# Fitting a minibinder to a fungal phosphatase

A protein surface that mixes charged side chains, rings and exposed backbone is an awkward thing to bind. Its polar groups are already well served by water, so a binder that covers them has to offer replacement partners while also fitting the nonpolar patches between them. That was the problem facing an 81-residue minibinder on the helices and loops of 2,3-diketo-5-methylthio-1-phosphopentane phosphatase from Basidiomycota.

Target sequence: MSGVKSQLVVYDFDWSMVDQDTDRYVLEVLSPKLRRKLEDDYGKTEWTDLLAGVMHELHDEGATREQIEQALVTLPYHPAMIRGVKALKAAGSPKTTFLCLSASNHVYIRTILAHNGLSDLFTEVVTNKAEWHGDRLDIRRHVGPDDPPHGCTVGCSPNLCKGSELTSFLARCGETYDRIIVRLSENDVVLCRRDRALEKRIKAAPEGRLKATVKYWEGAWEIEEYFNSLIDS

Starting binder: MKMREELFKFVDEVSSDKKLTREEVLETLERLLKKYGLRAAIILNLKISSGNKGLEKYYDDFMKVYKKMRYDNYDFFYDDD

Structure prediction before any mutation:
Amino acid sequence: MSGVKSQLVVYDFDWSMVDQDTDRYVLEVLSPKLRRKLEDDYGKTEWTDLLAGVMHELHDEGATREQIEQALVTLPYHPAMIRGVKALKAAGSPKTTFLCLSASNHVYIRTILAHNGLSDLFTEVVTNKAEWHGDRLDIRRHVGPDDPPHGCTVGCSPNLCKGSELTSFLARCGETYDRIIVRLSENDVVLCRRDRALEKRIKAAPEGRLKATVKYWEGAWEIEEYFNSLIDS
Amino acid sequence: MKMREELFKFVDEVSSDKKLTREEVLETLERLLKKYGLRAAIILNLKISSGNKGLEKYYDDFMKVYKKMRYDNYDFFYDDD
């Protein structure tokens, strides 16, 4: 148990750090009409492009930046998740680096993290681009239509492959981690939420392909307990 | 006005030494979420976020009811002001 001095924790955001789909939730709060449009048009265009268009329509309906930010901070999350990441980060032993790989966008994630006192949690957040132009939120793909596709065949979004982004982060960071919590080697741990897409992919994978230990969870209190168990002393 | 009174009474009862059964808490929770929709969900989540330990232990039950209502009844959003 003690022999790990440096570890990396890799988080998805939606249905992982928080208990909601951030893209859909903002519209549930602010415009039920546009929420329905998002589902009605699902599959007709790329999701991030669809959402970007719907956010422009939200602006045309008169929604302000303040209203969008207020909606984001009402998003459901379990306090145990927040306590768990804060405790693990603050412990310092093992030294824990956090990386976020998400199909959300920088503005949503930054706003929610700031509200929860977590602005400094993640060393890097890899997600779709977003910026404010007055009260209008402009969202753009992480991997644009003119960029080379990431080539992953396992059901990743065409504009963001989490496996490729993790590999790129590891190559850039220059730090060697004793343990990576998510997926990869025998020393790694995958925290898999029950009844979501990752569980289905793990169960469908050929025997022996996944070498990491899989720990299933249903509630954030299990994540808090696990993170607390990793703290030295 | 009536919504806030009912929600705060519920939160106070769950948070107090009054020993409500799990079944009583869940019945009231389902009733309030069915009656007031997303507004009630927002208020209850904010109470959990502020550190209400009594309500936090029902968070997973709250999310189960909320998810069911969200997906089964798209008119979950009420304009009740």

All structures and outcomes here were computed, not measured. A script chose the mutations, and each mutant was made from and compared with the best design so far, called the parent.

## Helix 4 and the target's loops

The first mutation, Y66R in binder helix 4, had a strongly positive predicted effect. The starting design could not be placed reliably on the target, whereas this mutant could. Yet R66 only grazed target Q20, Y25 and P76, so its contacts did not explain so large a gain. The mutant became the parent.

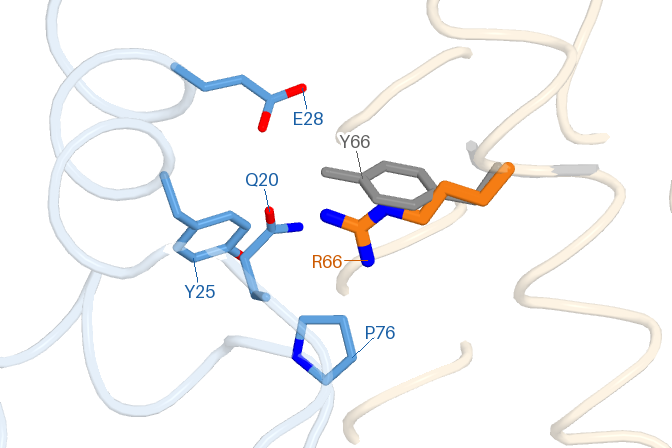
Y66R beside target Q20, Y25, E28 and P76, with the old side chain in gray, the new one in orange and target residues in blue. Each close-up shows one of several predicted models, with close polar atoms joined by dashes; the description keeps to bonds found in a majority of the models.

For Y59L, on the same helix, the predicted effect was strongly negative. The parent's tyrosine had rested against target D19, Y77 and H78, hydrogen bonding to D19 and to the backbone of the other two. With leucine, the binder no longer had a dependable placement. Leucine lacks both the flat ring and the hydroxyl, which probably made it a poor match for this partly polar spot. Y59 stayed.

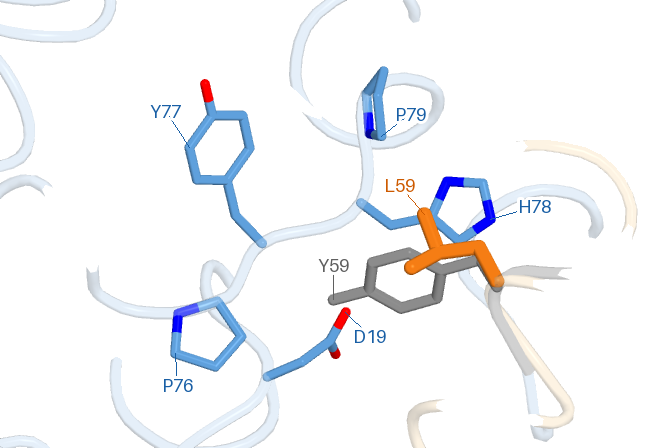
Y59L with target D19 and the stretch from P76 to P79.

## Helix 3, the tail and helix 4

The double mutant S49Q/Y78F had a positive predicted effect. In helix 3, S49 had only brushed target P79, while the longer Q49 hydrogen bonded to the backbone of target L75 and lay against target Y77. In the binder's tail loop, Y78 had lacked a steady partner, while the less polar F78 met target E28 and P32.

The binder also shifted, giving its R70 a hydrogen bond to target Q20 and a salt bridge to target E28, though near the like charge of target R35. Neither mutation could take sole credit, and both were carried forward.

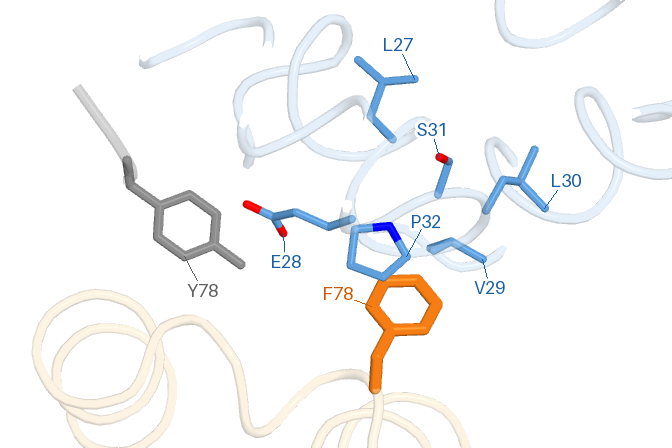
Y78F near target L27 through P32, with the old binder superimposed on the new pose.

R66Y then restored the original tyrosine, and the predicted effect was positive. Arginine had been leaning on target P76; tyrosine instead hydrogen bonded to target Q20. Binder M63 also gained packing against target D19, as did binder F77 against target E28. The preference at position 66 had reversed, suggesting that it depended on the rest of the interface. This mutant became the parent.

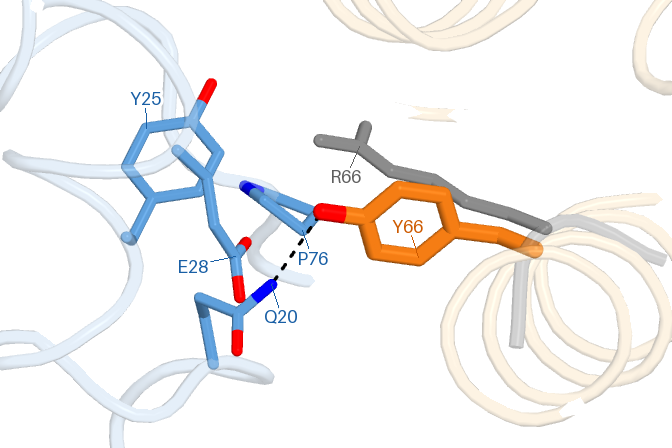
R66Y among target Q20, Y25, E28 and P76.

One helical turn along, R70K was negative in its predicted effect. Lysine kept the hydrogen bond to target Q20 and the packing and salt bridge with target E28, and it even avoided the close approach to target R35. The only contact lost elsewhere was between binder F78 and target R36. The local contacts did not explain the decline, but keeping the charge was evidently not enough. R70 was retained.

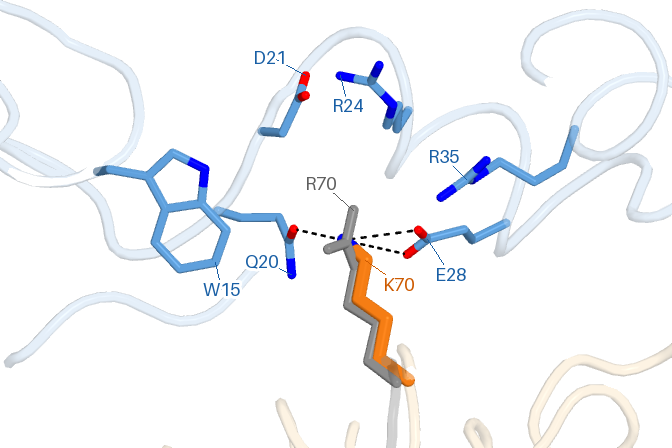
R70K with target residues including Q20, E28 and R35.

## Around the target's P76 loop

A large negative predicted effect followed N45A in helix 3. Asparagine had hydrogen bonded to the backbone of target T74 and L75 and sat against target P76, whereas alanine made no lasting contact. Binder M63 also lost target D19, and binder K67 came near the like charge of target R193. A lone methyl group was probably too short to support this part of the interface, and the mutation was dropped.

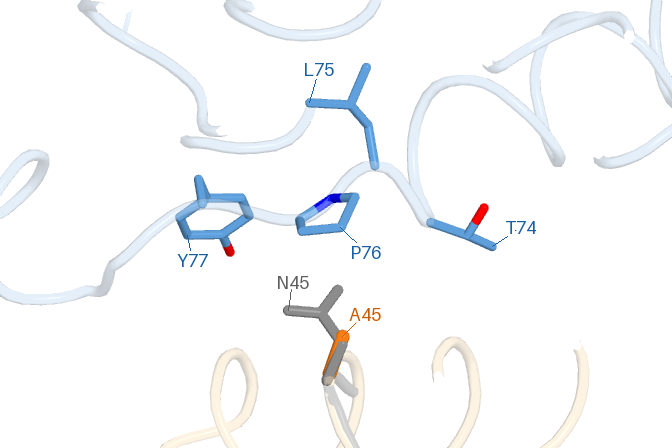
N45A facing target T74, L75, P76 and Y77.

Y59G removed the side chain at position 59, with a strongly negative predicted effect. The tyrosine's network with target D19, Y77 and H78 gave way to a complex that could not be modelled with confidence. Glycine can destabilize a helix, but helix-friendly leucine had also fared badly, so losing tyrosine itself was the likelier cause. The parent was unchanged.

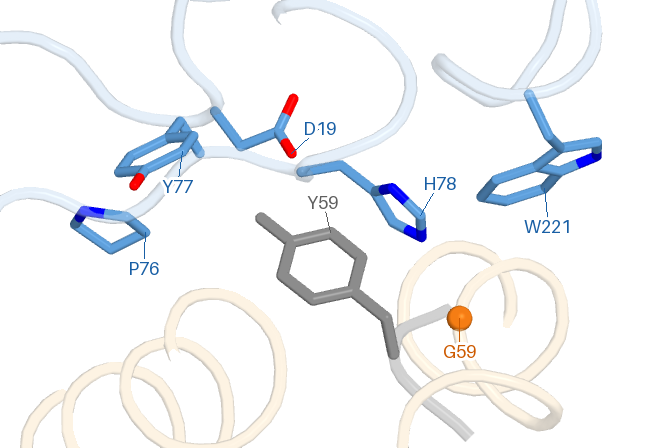
Y59G with target D19, P76, Y77, H78 and W221.

Back in helix 3, the predicted effect of Q49V was strongly negative. Valine still touched target Y77 but could not make glutamine's hydrogen bond to the backbone of target L75, and binder R70 lost its packing on target E28. This single change suggested that glutamine's reach and amide mattered, although valine's lower preference for helices may have contributed. Q49 stayed.

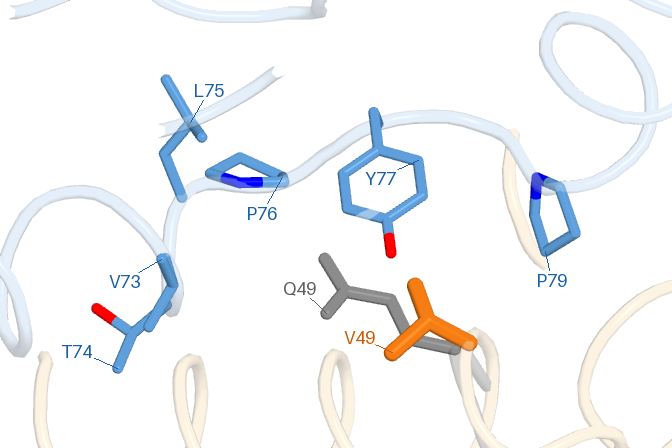
Q49V alongside target V73 through Y77 and P79.

M63Q, in helix 4, produced a negative predicted effect. Methionine had fitted against target D19 and P76, which glutamine hardly reached. Two hydrogen bonds also disappeared, from binder N45 to the backbone of target L75 and from binder Y66 to target Q20. The two side chains are similar in length, so methionine's flexible, nonpolar end probably filled this space better than an amide. M63 was kept.

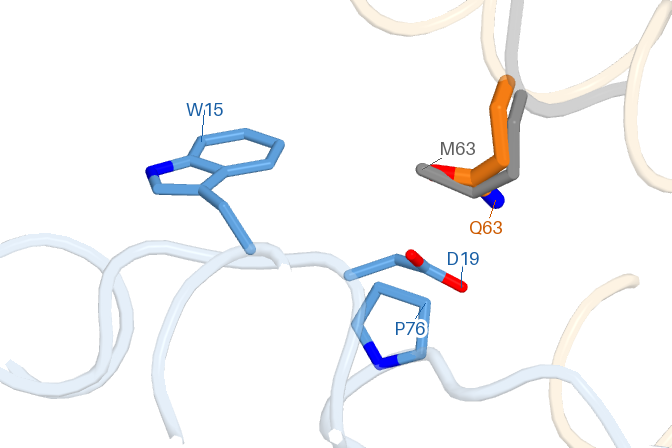
M63Q near target W15, D19 and P76.

With N45M, the predicted effect was roughly neutral. Methionine gave up asparagine's hydrogen bonds to the target backbone but stayed against target P76. Binder Y66 gained contact with that proline, while binder Q49 gained a hydrogen bond to the backbone of target Y77 and binder Y59 lost one. Set beside alanine, this suggested that reaching the loop mattered more at position 45 than hydrogen bonding to it. The parent kept its asparagine.

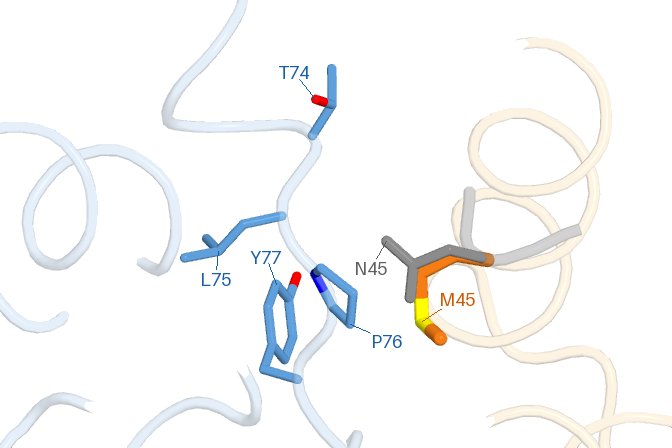
N45M facing target T74 through Y77.

## Helix 4 and the tail beside target Q20 and E28

The predicted effect of R70P was negative. Proline held none of arginine's contacts with target Q20 and E28, and in the tail, binder F77 and F78 lost target E28 and R36, respectively. New packing by binder Y66 on target P76, and by binder Y71 on target R35 and R36, did not compensate. Proline also lacks a backbone NH and may have disturbed the helix. It was not adopted.

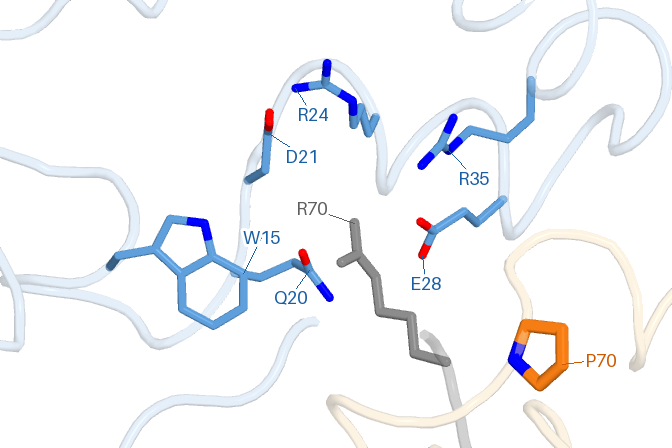
R70P amid target W15, Q20, D21, R24, E28 and R35.

Together, K67R/R70W had an essentially neutral predicted effect. R67 preserved lysine's contact with target W15 and added a salt bridge to target E186. W70 traded arginine's hydrogen bond and salt bridge for broad packing across target W15, Q20, R24, Y25, E28 and R35. Binder Q49, Y66 and Y74 also gained contacts. The large ring may have offset the lost polar interactions, or R67 may have masked a cost; the pair could not distinguish these possibilities. The parent remained in place.

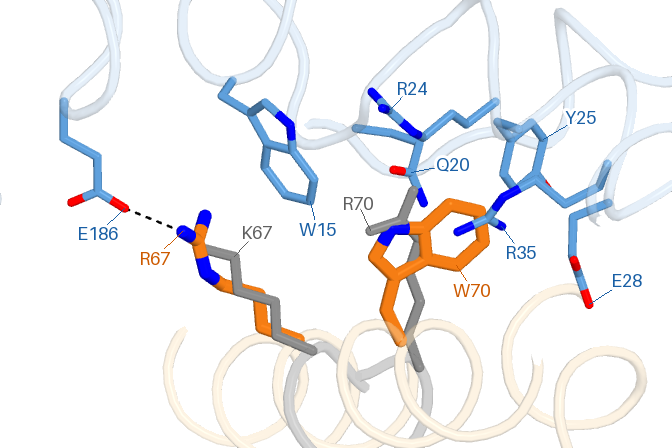
K67R/R70W with target W15, Q20, R24, Y25, E28, R35 and E186.

For M63I/F78Y, the predicted effect came out negative. Isoleucine met target D19 and P76 as methionine had, and binder Y66 gained contact with that proline. Tyrosine at binder position 78, however, lost phenylalanine's hold on target P32 and R36. The added hydroxyl may have favored water over that patch, but isoleucine's branched shape could also have carried a cost. Neither mutation was kept.

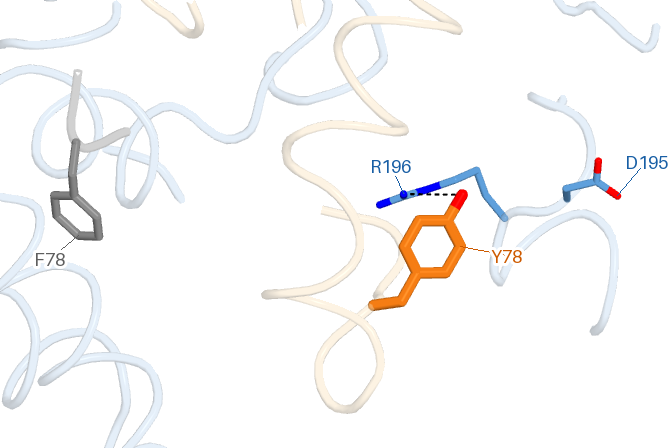
F78Y with target D195 and R196, the old binder overlaid on the new pose.

Y66N brought a negative predicted effect. Tyrosine's hydrogen bond to target Q20 vanished, and asparagine found no stable partner. Packing also fell away along helix 4, where binder M63, K67 and R70 had rested on target D19, W15 and E28, respectively. Asparagine can hydrogen bond but was probably too short to do so here, and Y66 stayed.

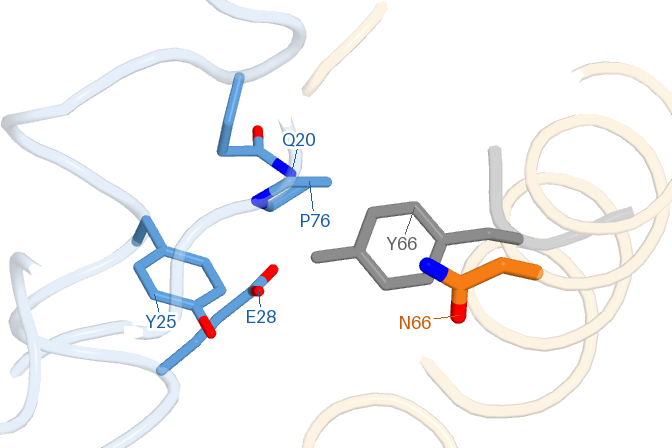
Y66N beside target Q20, Y25, E28 and P76.

When R70T was tried, the predicted effect was negative. Threonine lost arginine's links to target Q20 and E28, and binder F77 also came off that glutamate. Binder Y74 gained a hydrogen bond to the backbone of target P32 and packing on target R35, without making up the difference. Like proline, threonine seemed unable to span the gap, and the parent kept R70.

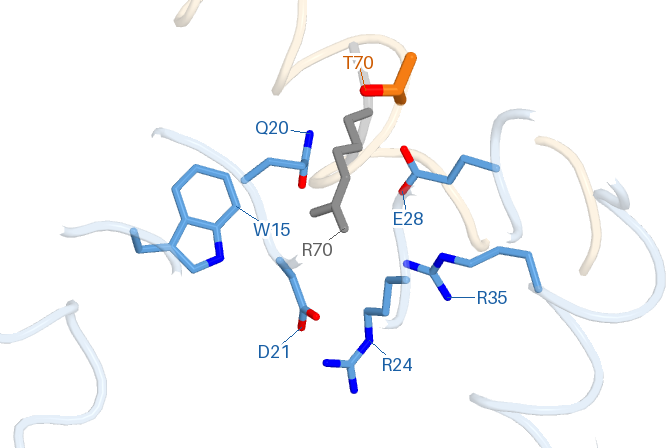
R70T with target residues including Q20, R24, E28 and R35.

## The whole interface

The best design overall was the parent produced by R66Y. Because that step undid Y66R, it differed from the start only by S49Q/Y78F, yet it had a confidently modelled interface and the net predicted effect was strongly positive.

Final binder: MKMREELFKFVDEVSSDKKLTREEVLETLERLLKKYGLRAAIILNLKIQSGNKGLEKYYDDFMKVYKKMRYDNYDFFFDDD

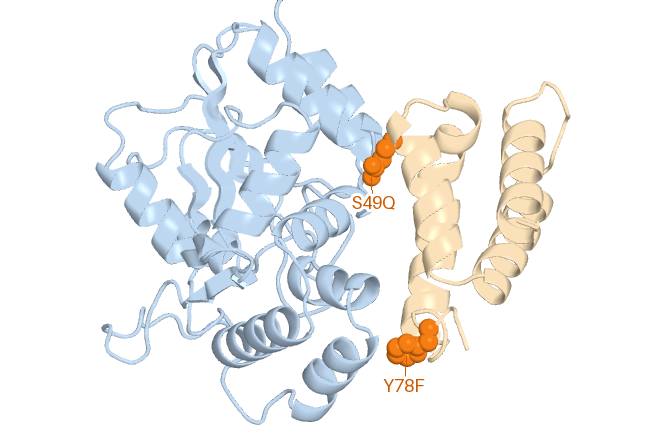
The final complex, with the target in pale blue, the binder in pale orange and side chains that differ from the start as orange spheres.

The predictions favored a binder that met the target's T74 to H78 stretch with both packing and hydrogen bonds to its backbone. That meant tyrosine at binder position 59, which also engaged target D19, glutamine at 49, and a side chain at 45 long enough to touch target P76, either asparagine or methionine.

Along the rest of the binder, they favored flexible, nonpolar methionine at 63, tyrosine at 66 reaching target Q20, and arginine at 70 bridging target Q20 and E28. Tryptophan at 70 was tolerated alongside K67R. Phenylalanine at binder position 78 appeared to suit the patch around target P32, although it was never tested alone.

The changes to avoid were removing the tyrosine at 59, putting short side chains at 45, 49, 66 or 70, and assuming that similar length or charge, as in M63Q or R70K, made an equivalent residue.